The target is a Regulator of ribonuclease activity B domain-containing protein from unclassified Chloroflexota, possibly just one domain of it.

Target sequence: MRSARTRTTSHFLYVPDRVAAERAGKALARAGFRSEAGPASDGDDWLVIATHDEVAERDREVATQEAMREIAIAVGGTYNGYAVRDTGVD

Starting minibinder: SQVRFEVRLLPDGDFELVRVAPEGRETGDRYRVRVRGDTLEIPEVEDPDERELVRAAAEYAFELFKRGDSELELVLPSAEEYRRYRRAR

Modelled complex:
């Protein structure tokens, strides 16, 4: 019996090139996130998607957004928000 | 000050973005995004700030739907904050 639904949150960073995307991926991994990267649909930017499964806690969400923003800035990019989905696993 | 959309994959493979008011379920504007292969057709949006947010939301939703999701909630920066990010790019 599930005690709580797993909440998957994906964060979106735009970064200027593949090298920046690779650097962002390393920083995200050190912070405990899985990440994927690919060219953004418009322009030369790259879209980096950072994913972490968690039970939703509102206070931790703000701290996470700040961490994402700091990582994005460090690689010359921007933090552009997040998506939430219930995975329903288990 | 954050902008929220609820996103639902439609049976024909298109998807719908619904602007969500912060105070509750009051639905705002709805935007149907057409999917043509790897290309998204975004409806005309007269407000340039809303247009930018809708375009970003559509891209994020498309990338996540490729992973098998069918419903999402997206939270983006305010239109003002998003505009600042765009200028820095």
């Amino acid at each position: 019996m599930r005690s709580a639904r797993t909440r998957t949150t994906s964060h979106f960073l735009y970064v200027p090139d593949r090298v920046a995307a690779e650097r962002a991926g390393k920083a995200l991994a050190r912070a405990g996130f899985r990440s994927e990267a690919g060219p953004a649909s418009d322009g030369d930017d790259w879209l980096v998607i950072a994913t972490h499964d968690e039970v939703a806690e509102r206070d931790r969400e703000v701290a996470t957004q700040e961490a994402m923003r700091e990582i994005a800035i460090a690689v010359g990019g921007t933090y552009n928000g997040y998506a939430v989905r219930d995975t329903g696993v288990d | 000050s954050q902008v929220r959309f609820e996103v639902r994959l439609l049976p024909d493979g298109d998807f719908e973005l619904v602007r969500v008011a912060p105070e509750g379920r009051e639905t705002g504007d709805r935007y149907r995004v057409r999917v043509r292969g790897d290309t998204l057709e975004i409806p005309e949006v007269e407000d340039p700030d809303e247009r930018e947010l809708v375009r970003a939301a559509a891209e994020y939703a498309f990338e996540l739907f490729k992973r098998g999701d069918s419903e999402l909630e997206l939270v983006l920066p305010s239109a003002e904050e998003y505009r600042r990010y765009r200028r820095a790019r």

Every structure and binding effect described here is a computed prediction, and none has been measured.

We begin with L74W, a swap in strand 5 of the binder, and this mutant ranks far worse than the starting design. The original leucine rests against the target's A83, while with tryptophan there is no reliable prediction of how the two proteins fit together. A likely reading is that the large indole ring has no room where the binder's strand runs alongside the target's. The starting design remains our reference, the design to beat.

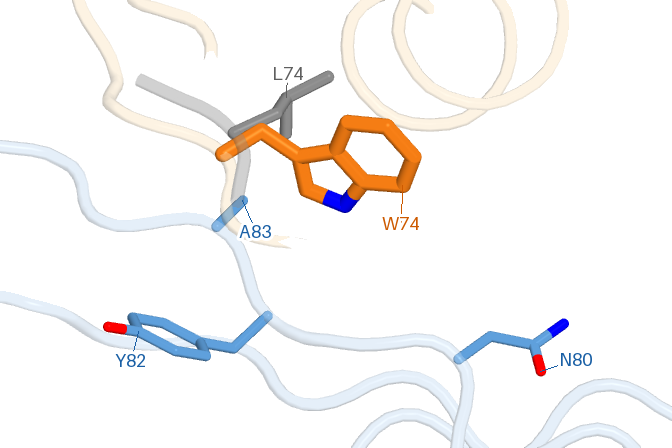
L74W near the target's N80, Y82 and A83, with the old side chain in gray, the new one in orange and target residues in blue. Each close-up shows one of several predicted models, with close polar atoms joined by dashes; some don't hold up in repeat predictions, and the text doesn't count them.

Next we pair E59R in helix 1 with V75E in strand 5, and the mutant underperforms badly in silico. Arginine gains a salt bridge to the target's D42 but gives up the glutamate's hydrogen bonds to the target's S41. At position 75, valine's backbone pairing and packing with the target's Y82 give way to contacts with its R7 and V84, including a salt bridge. The binder also moves on the target. Either swap could be responsible, but new charge pairs evidently do not guarantee a better design.

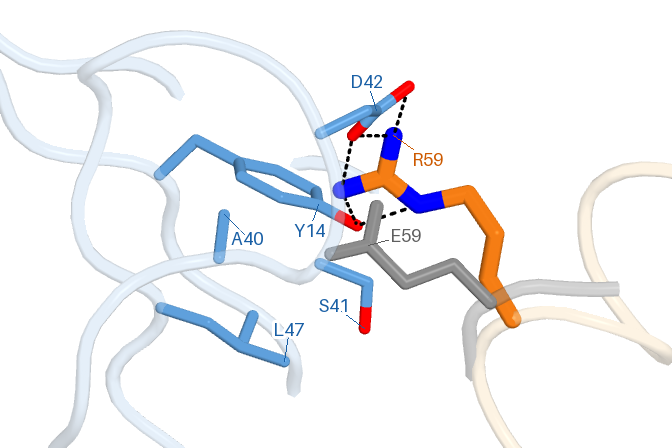
E59R with the target's Y14, S41, D42 and L47.

Y60K, in helix 1, is predicted to be advantageous. Tyrosine lay against the target's F12, Y14 and N80. Lysine keeps the packing on both aromatic rings and adds a hydrogen bond to Y14, while the binder's L74 now reaches the target's F12 too. Lysine may suit this spot because its flexible carbon chain can lie along the rings and still deliver a polar tip. This mutant becomes the reference.

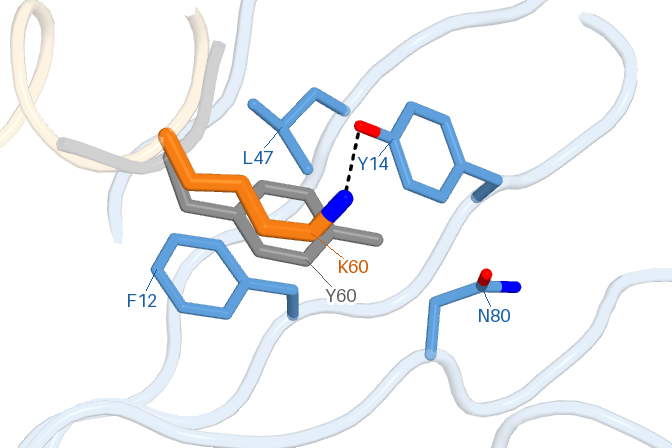
Y60K among the target's F12, Y14, L47 and N80.

Over in helix 2, R86H ranks about level with the reference. Arginine made a salt bridge with the target's D42, whereas histidine touches the target's T78 and N80 and hydrogen-bonds to the latter. One set of contacts seems to be worth the other, and we keep arginine.

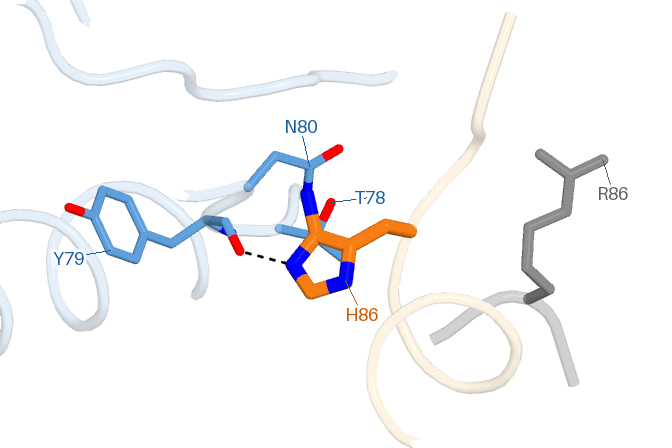
R86H near the target's T78, Y79 and N80, with the old binder overlaid on the new pose.

Now take K60H together with E73V in strand 5. This combination is predicted to be severely damaging. Histidine still packs on the target's F12 and Y14, but trades the hydrogen bond to Y14 for one to the backbone of the target's N80, and the binder's L74 loses touch with F12. Valine 73 keeps the glutamate's backbone hydrogen bond to the target's V84. The contacts cast suspicion on histidine, though this mutant cannot separate the swaps, and neither is kept.

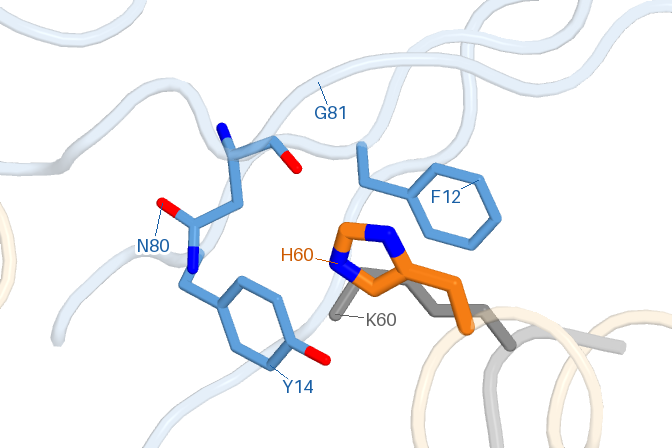
K60H with the target's F12, Y14, N80 and G81.

What about E73V paired with E59I? The ranking is essentially unchanged. Isoleucine 59 cannot hydrogen-bond to the target's S41, but it packs on the target's D42 and removes a negative charge from beside it, and the binder's E63 takes over the bond to S41. Position 73 again holds the target's V84 through its backbone, which valine can do as well as glutamate. The reference stays, and histidine looks the likelier cause of the previous drop.

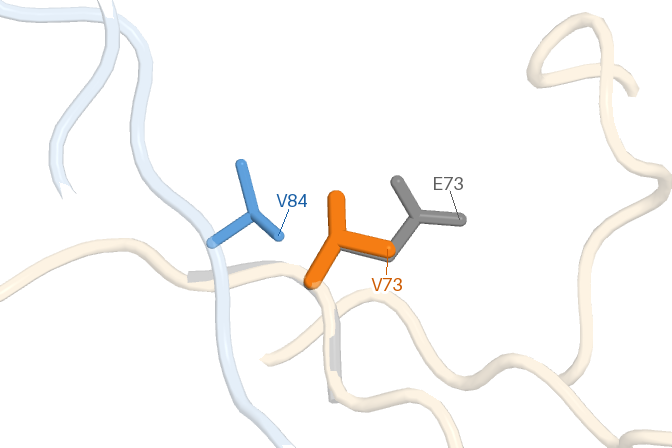
E73V beside the target's V84.

Combining V45I, in a binder loop, with K60H gives a mutant that ranks worse. Position 45 has no lasting contact with the target in either form. Histidine 60 lies on the target's F12, Y14 and N80 without lysine's hydrogen bond to Y14, and the binder's L74 again leaves F12. Although V45I could contribute, the repeated pattern suggests that a short, rigid ring is a poor substitute for lysine. We discard both swaps.

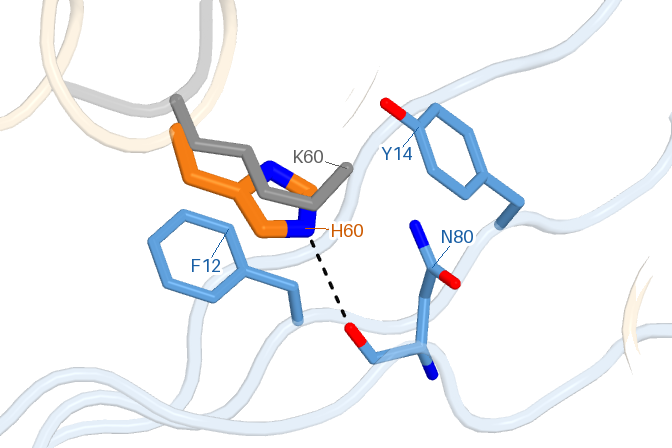
K60H against the target's F12, Y14 and N80.

At the binder's C-terminus, R89A is predicted to be tolerated. Arginine formed a salt bridge with the target's D45, and alanine makes no consistent contact. A charge pair at a presumably mobile, solvent-exposed chain end may be worth little. With nothing gained, the reference stands.

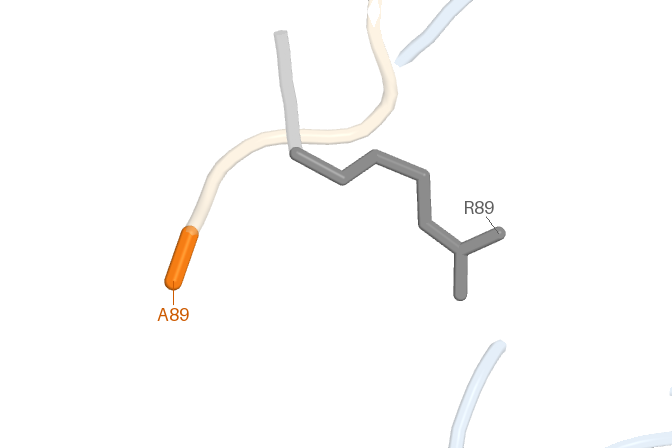
R89A, with the old binder overlaid on the new pose and no target residue near enough to draw.

With L74Q, in strand 5, the design underperforms by a wide margin in silico. The reference leucine packs on the target's F12 and A83, and the glutamine mutant cannot be placed on the target with confidence. Glutamine is close to leucine in size, so the trouble is probably a polar amide in a hydrophobic site. Together with tryptophan, it suggests that both shape and chemistry matter here. Leucine stays.

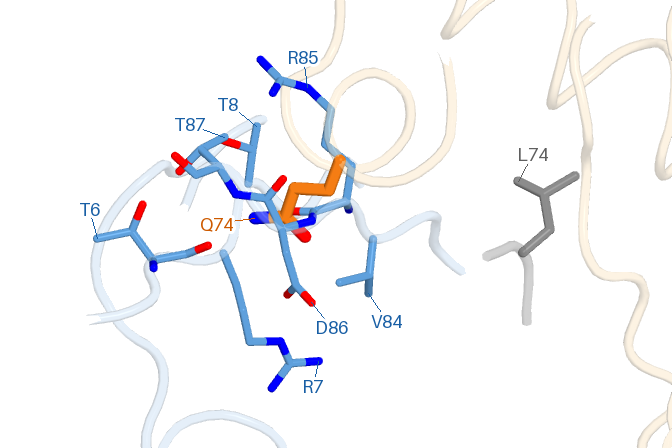
L74Q, with the mutant overlaid on the earlier design's pose and the target's T6 to T8 and V84 to T87 drawn.

The swap Y82Q, in the binder's helix 2, outperforms the reference in silico. Tyrosine only grazed the target's N80, whereas glutamine hydrogen-bonds to it. The binder's K60 also gains a hydrogen bond to N80, although its E59 loses the one to the target's S41. Amides can both donate and accept hydrogen bonds, so glutamine is a plausible partner for this asparagine. We carry Y82Q forward.

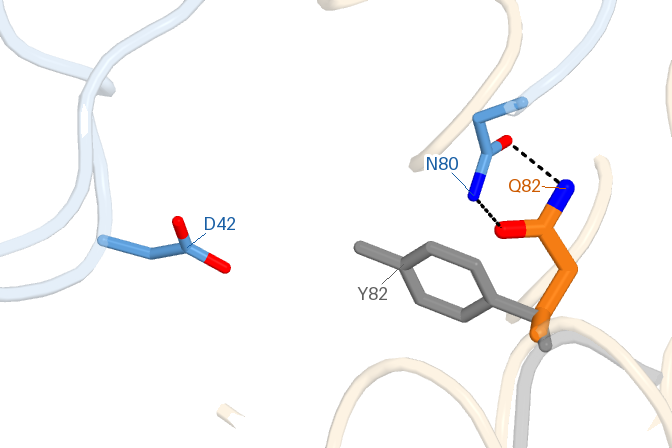
Y82Q with the target's D42 and N80.

Back in helix 1, L64F ranks neither better nor worse. Leucine sits on the target's S10, F12 and I49, and phenylalanine keeps all of these while extending to the target's A83 and R85. The patch apparently accepts a flat ring, but wider contact brings no predicted benefit, so we retain leucine.

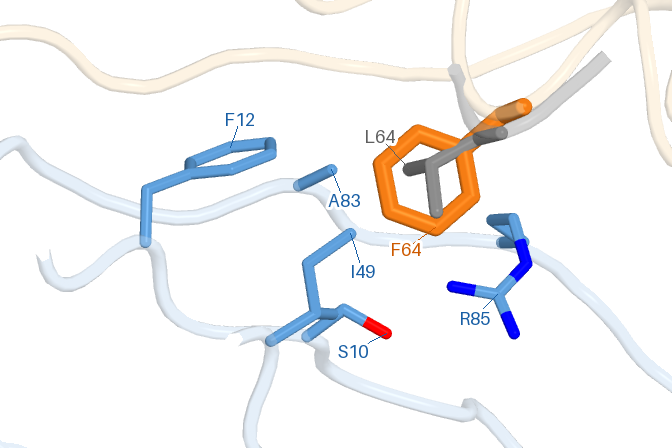
L64F among the target's S10, F12, I49, A83 and R85.

The next mutant carries E6R in strand 1 and Y85R in helix 2, and it ranks better. Position 6 stays clear of the target. The binder's Y85 packed on the target's Y14 and T78 and hydrogen-bonded to its D45. Arginine keeps the Y14 packing and forms salt bridges with both D42 and D45 in the target's acidic loop, while the binder's R89 loses its bridges to them. Y85R is the more direct explanation, but E6R also makes the binder more positive, and we cannot divide the credit. Both enter the reference.

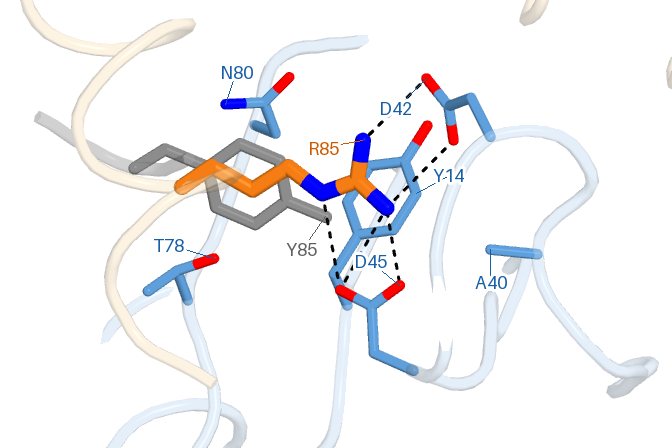
Y85R with the target's Y14, D42, D45 and T78.

Then comes E71D, in the loop before strand 5, alongside E73V, and the pair is predicted to be advantageous. Position 71 only brushes the target's V84 and R85, before and after, and position 73 keeps its backbone bond to V84. The contacts do not explain the gain. Valine's preference for strands might help, but its earlier pairings brought no improvement, so that remains a guess. This mutant is the new reference.

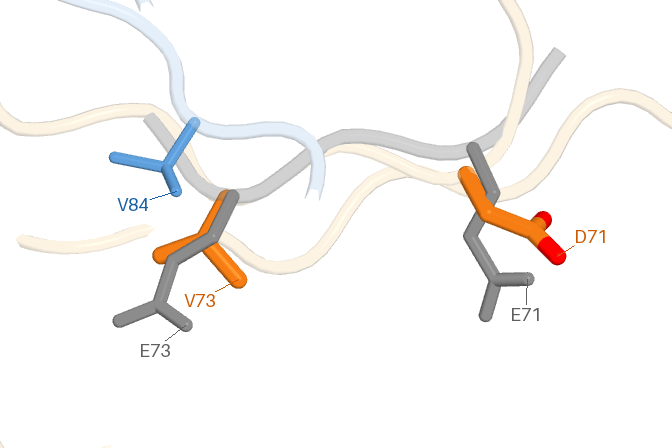
E73V and E71D near the target's V84.

E80G, in helix 2, leaves the ranking about where it was. Neither glutamate nor glycine makes sustained contact with the target, which fits the neutral result. Glycine generally destabilizes helices, though no cost is apparent here, and the reference keeps its glutamate.

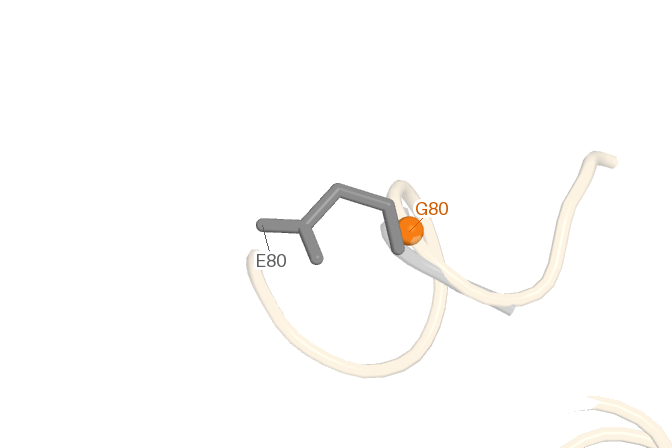
E80G, with no target residue close enough to show.

When E63L in helix 1 joins L74T in strand 5, the design underperforms in silico. Position 63 shifts its packing from the target's L47 to its I49. Threonine 74 gives up leucine's packing on the target's F12 and A83 and only skims its Y82 and A83, while the binder's L64 loses I49. A short, partly polar residue probably underfills the site at 74, though E63L may share the blame. Neither swap is adopted.

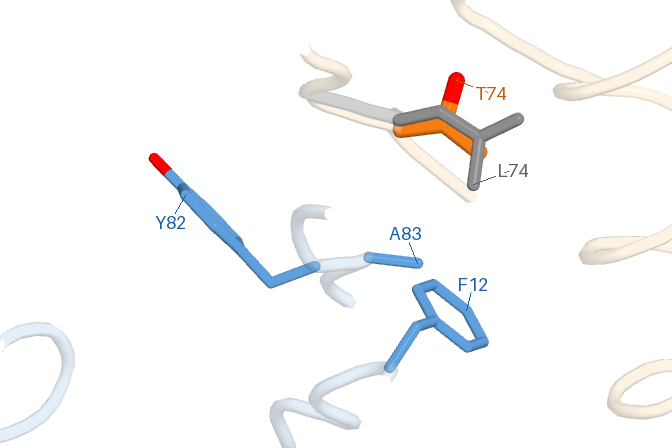
L74T near the target's F12, Y82 and A83.

For L64W, in helix 1, the prediction is heavy damage. Tryptophan keeps the target's S10 and reaches its A83 and R85, but loses leucine's packing on F12 and I49. The salt bridge from the binder's D69 to the target's R85 also disappears. Phenylalanine held on to F12 and I49 and was tolerated, so tryptophan seems to exceed what this patch can accommodate. We stay with leucine.

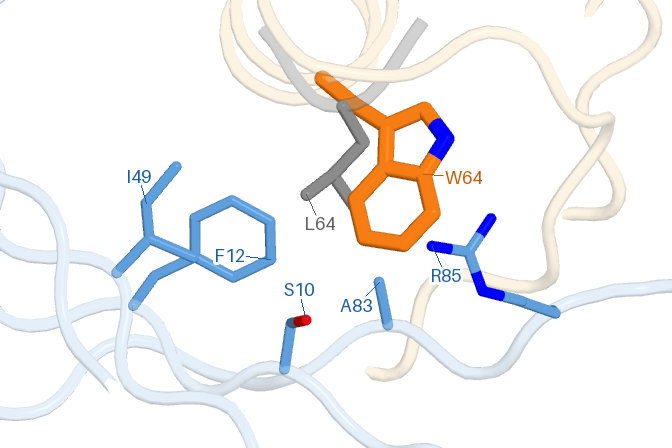
L64W with the target's S10, F12, I49, A83 and R85.

R55K plus K60Y, both in helix 1, ranks far below the reference. Lysine 55 preserves arginine's salt bridge with the target's D42. The restored tyrosine at 60 packs on the target's F12, Y14 and L47 but lacks lysine's hydrogen bonds to Y14 and N80. The binder's Q82 also loses its bond to N80, and its L74 comes away from F12. R55K is not tested alone, but the result agrees with the earlier preference for lysine at 60, and both swaps are dropped.

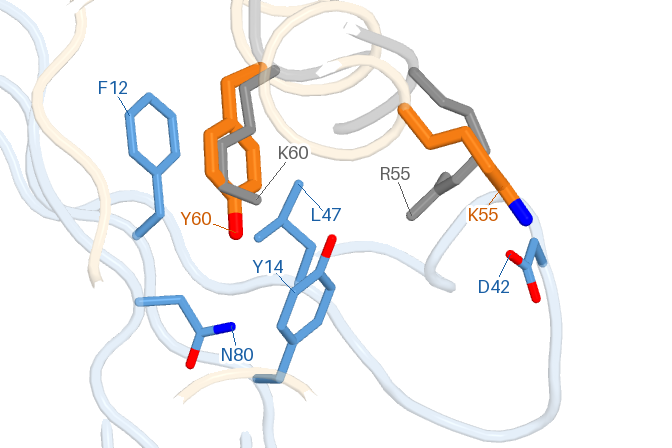
K60Y and R55K with the target's F12, Y14, D42, L47 and N80.

V75M, in strand 5, is predicted to be tolerated, with no clear gain. Methionine keeps valine's backbone hydrogen bond and packing with the target's Y82 and also reaches the target's V84. With the strand pairing intact, the extra reach seems to add little, and valine stays.

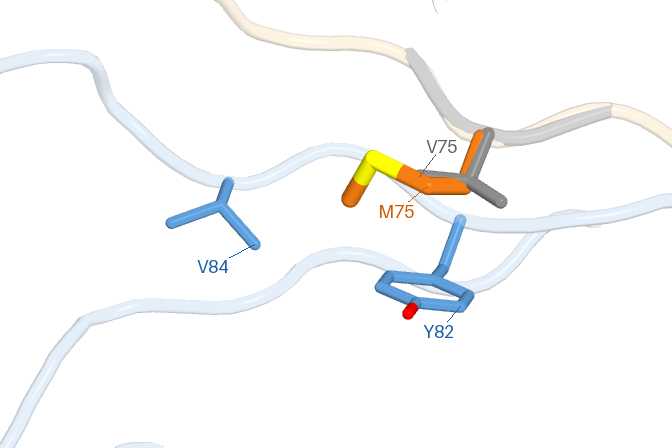
V75M beside the target's Y82 and V84.

The best design overall therefore carries E6R, Y60K, E71D, E73V, Y82Q and Y85R. It ranks far better than the start, and its interface is predicted with confidence.

Final design: SQVRFRVRLLPDGDFELVRVAPEGRETGDRYRVRVRGDTLEIPEVEDPDERELVRAAAEKAFELFKRGDSDLVLVLPSAEEQRRRRRAR

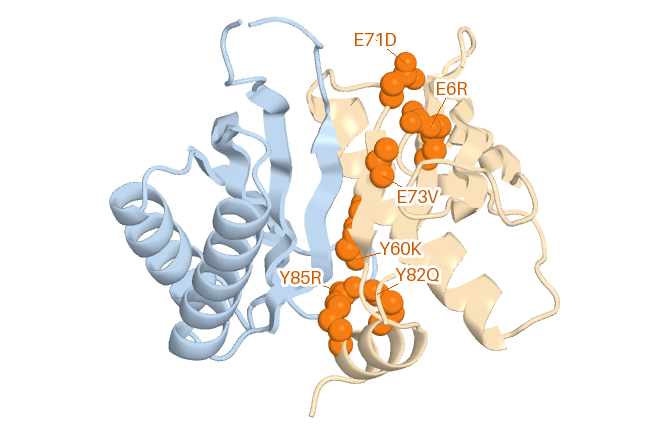
The whole final complex, with the target in pale blue, the binder in pale orange and side chains that differ from the start as orange spheres.

So what does this target want? The predictions favor a binder strand whose backbone, at positions 73 and 75, pairs with the target's V84 and Y82, with valine or methionine at 75. Between them, they favor leucine at 74, packed on the target's F12 and A83. From helix 1, they favor leucine or phenylalanine at 64 over the target's S10, F12 and I49, and lysine at 60, lying across its F12 and Y14 and hydrogen-bonding to Y14 and N80.

Around that core, the favored design offers glutamine 82 to the target's N80 and places arginines 55 and 85 at the acidic loop, where both meet the target's D42 and the latter also meets D45. The binder's R67 and D69 pair with the target's E36 and R85, although neither was varied. Positions 80, 86 and 89 appear more forgiving.

The predictions argue against bulky or polar replacements at 74, tryptophan at 64, tyrosine or histidine at 60, and the combination of E59R with V75E. Nor do they reward added contact for its own sake: they favor side chains that fit their site and leave the neighboring interactions intact.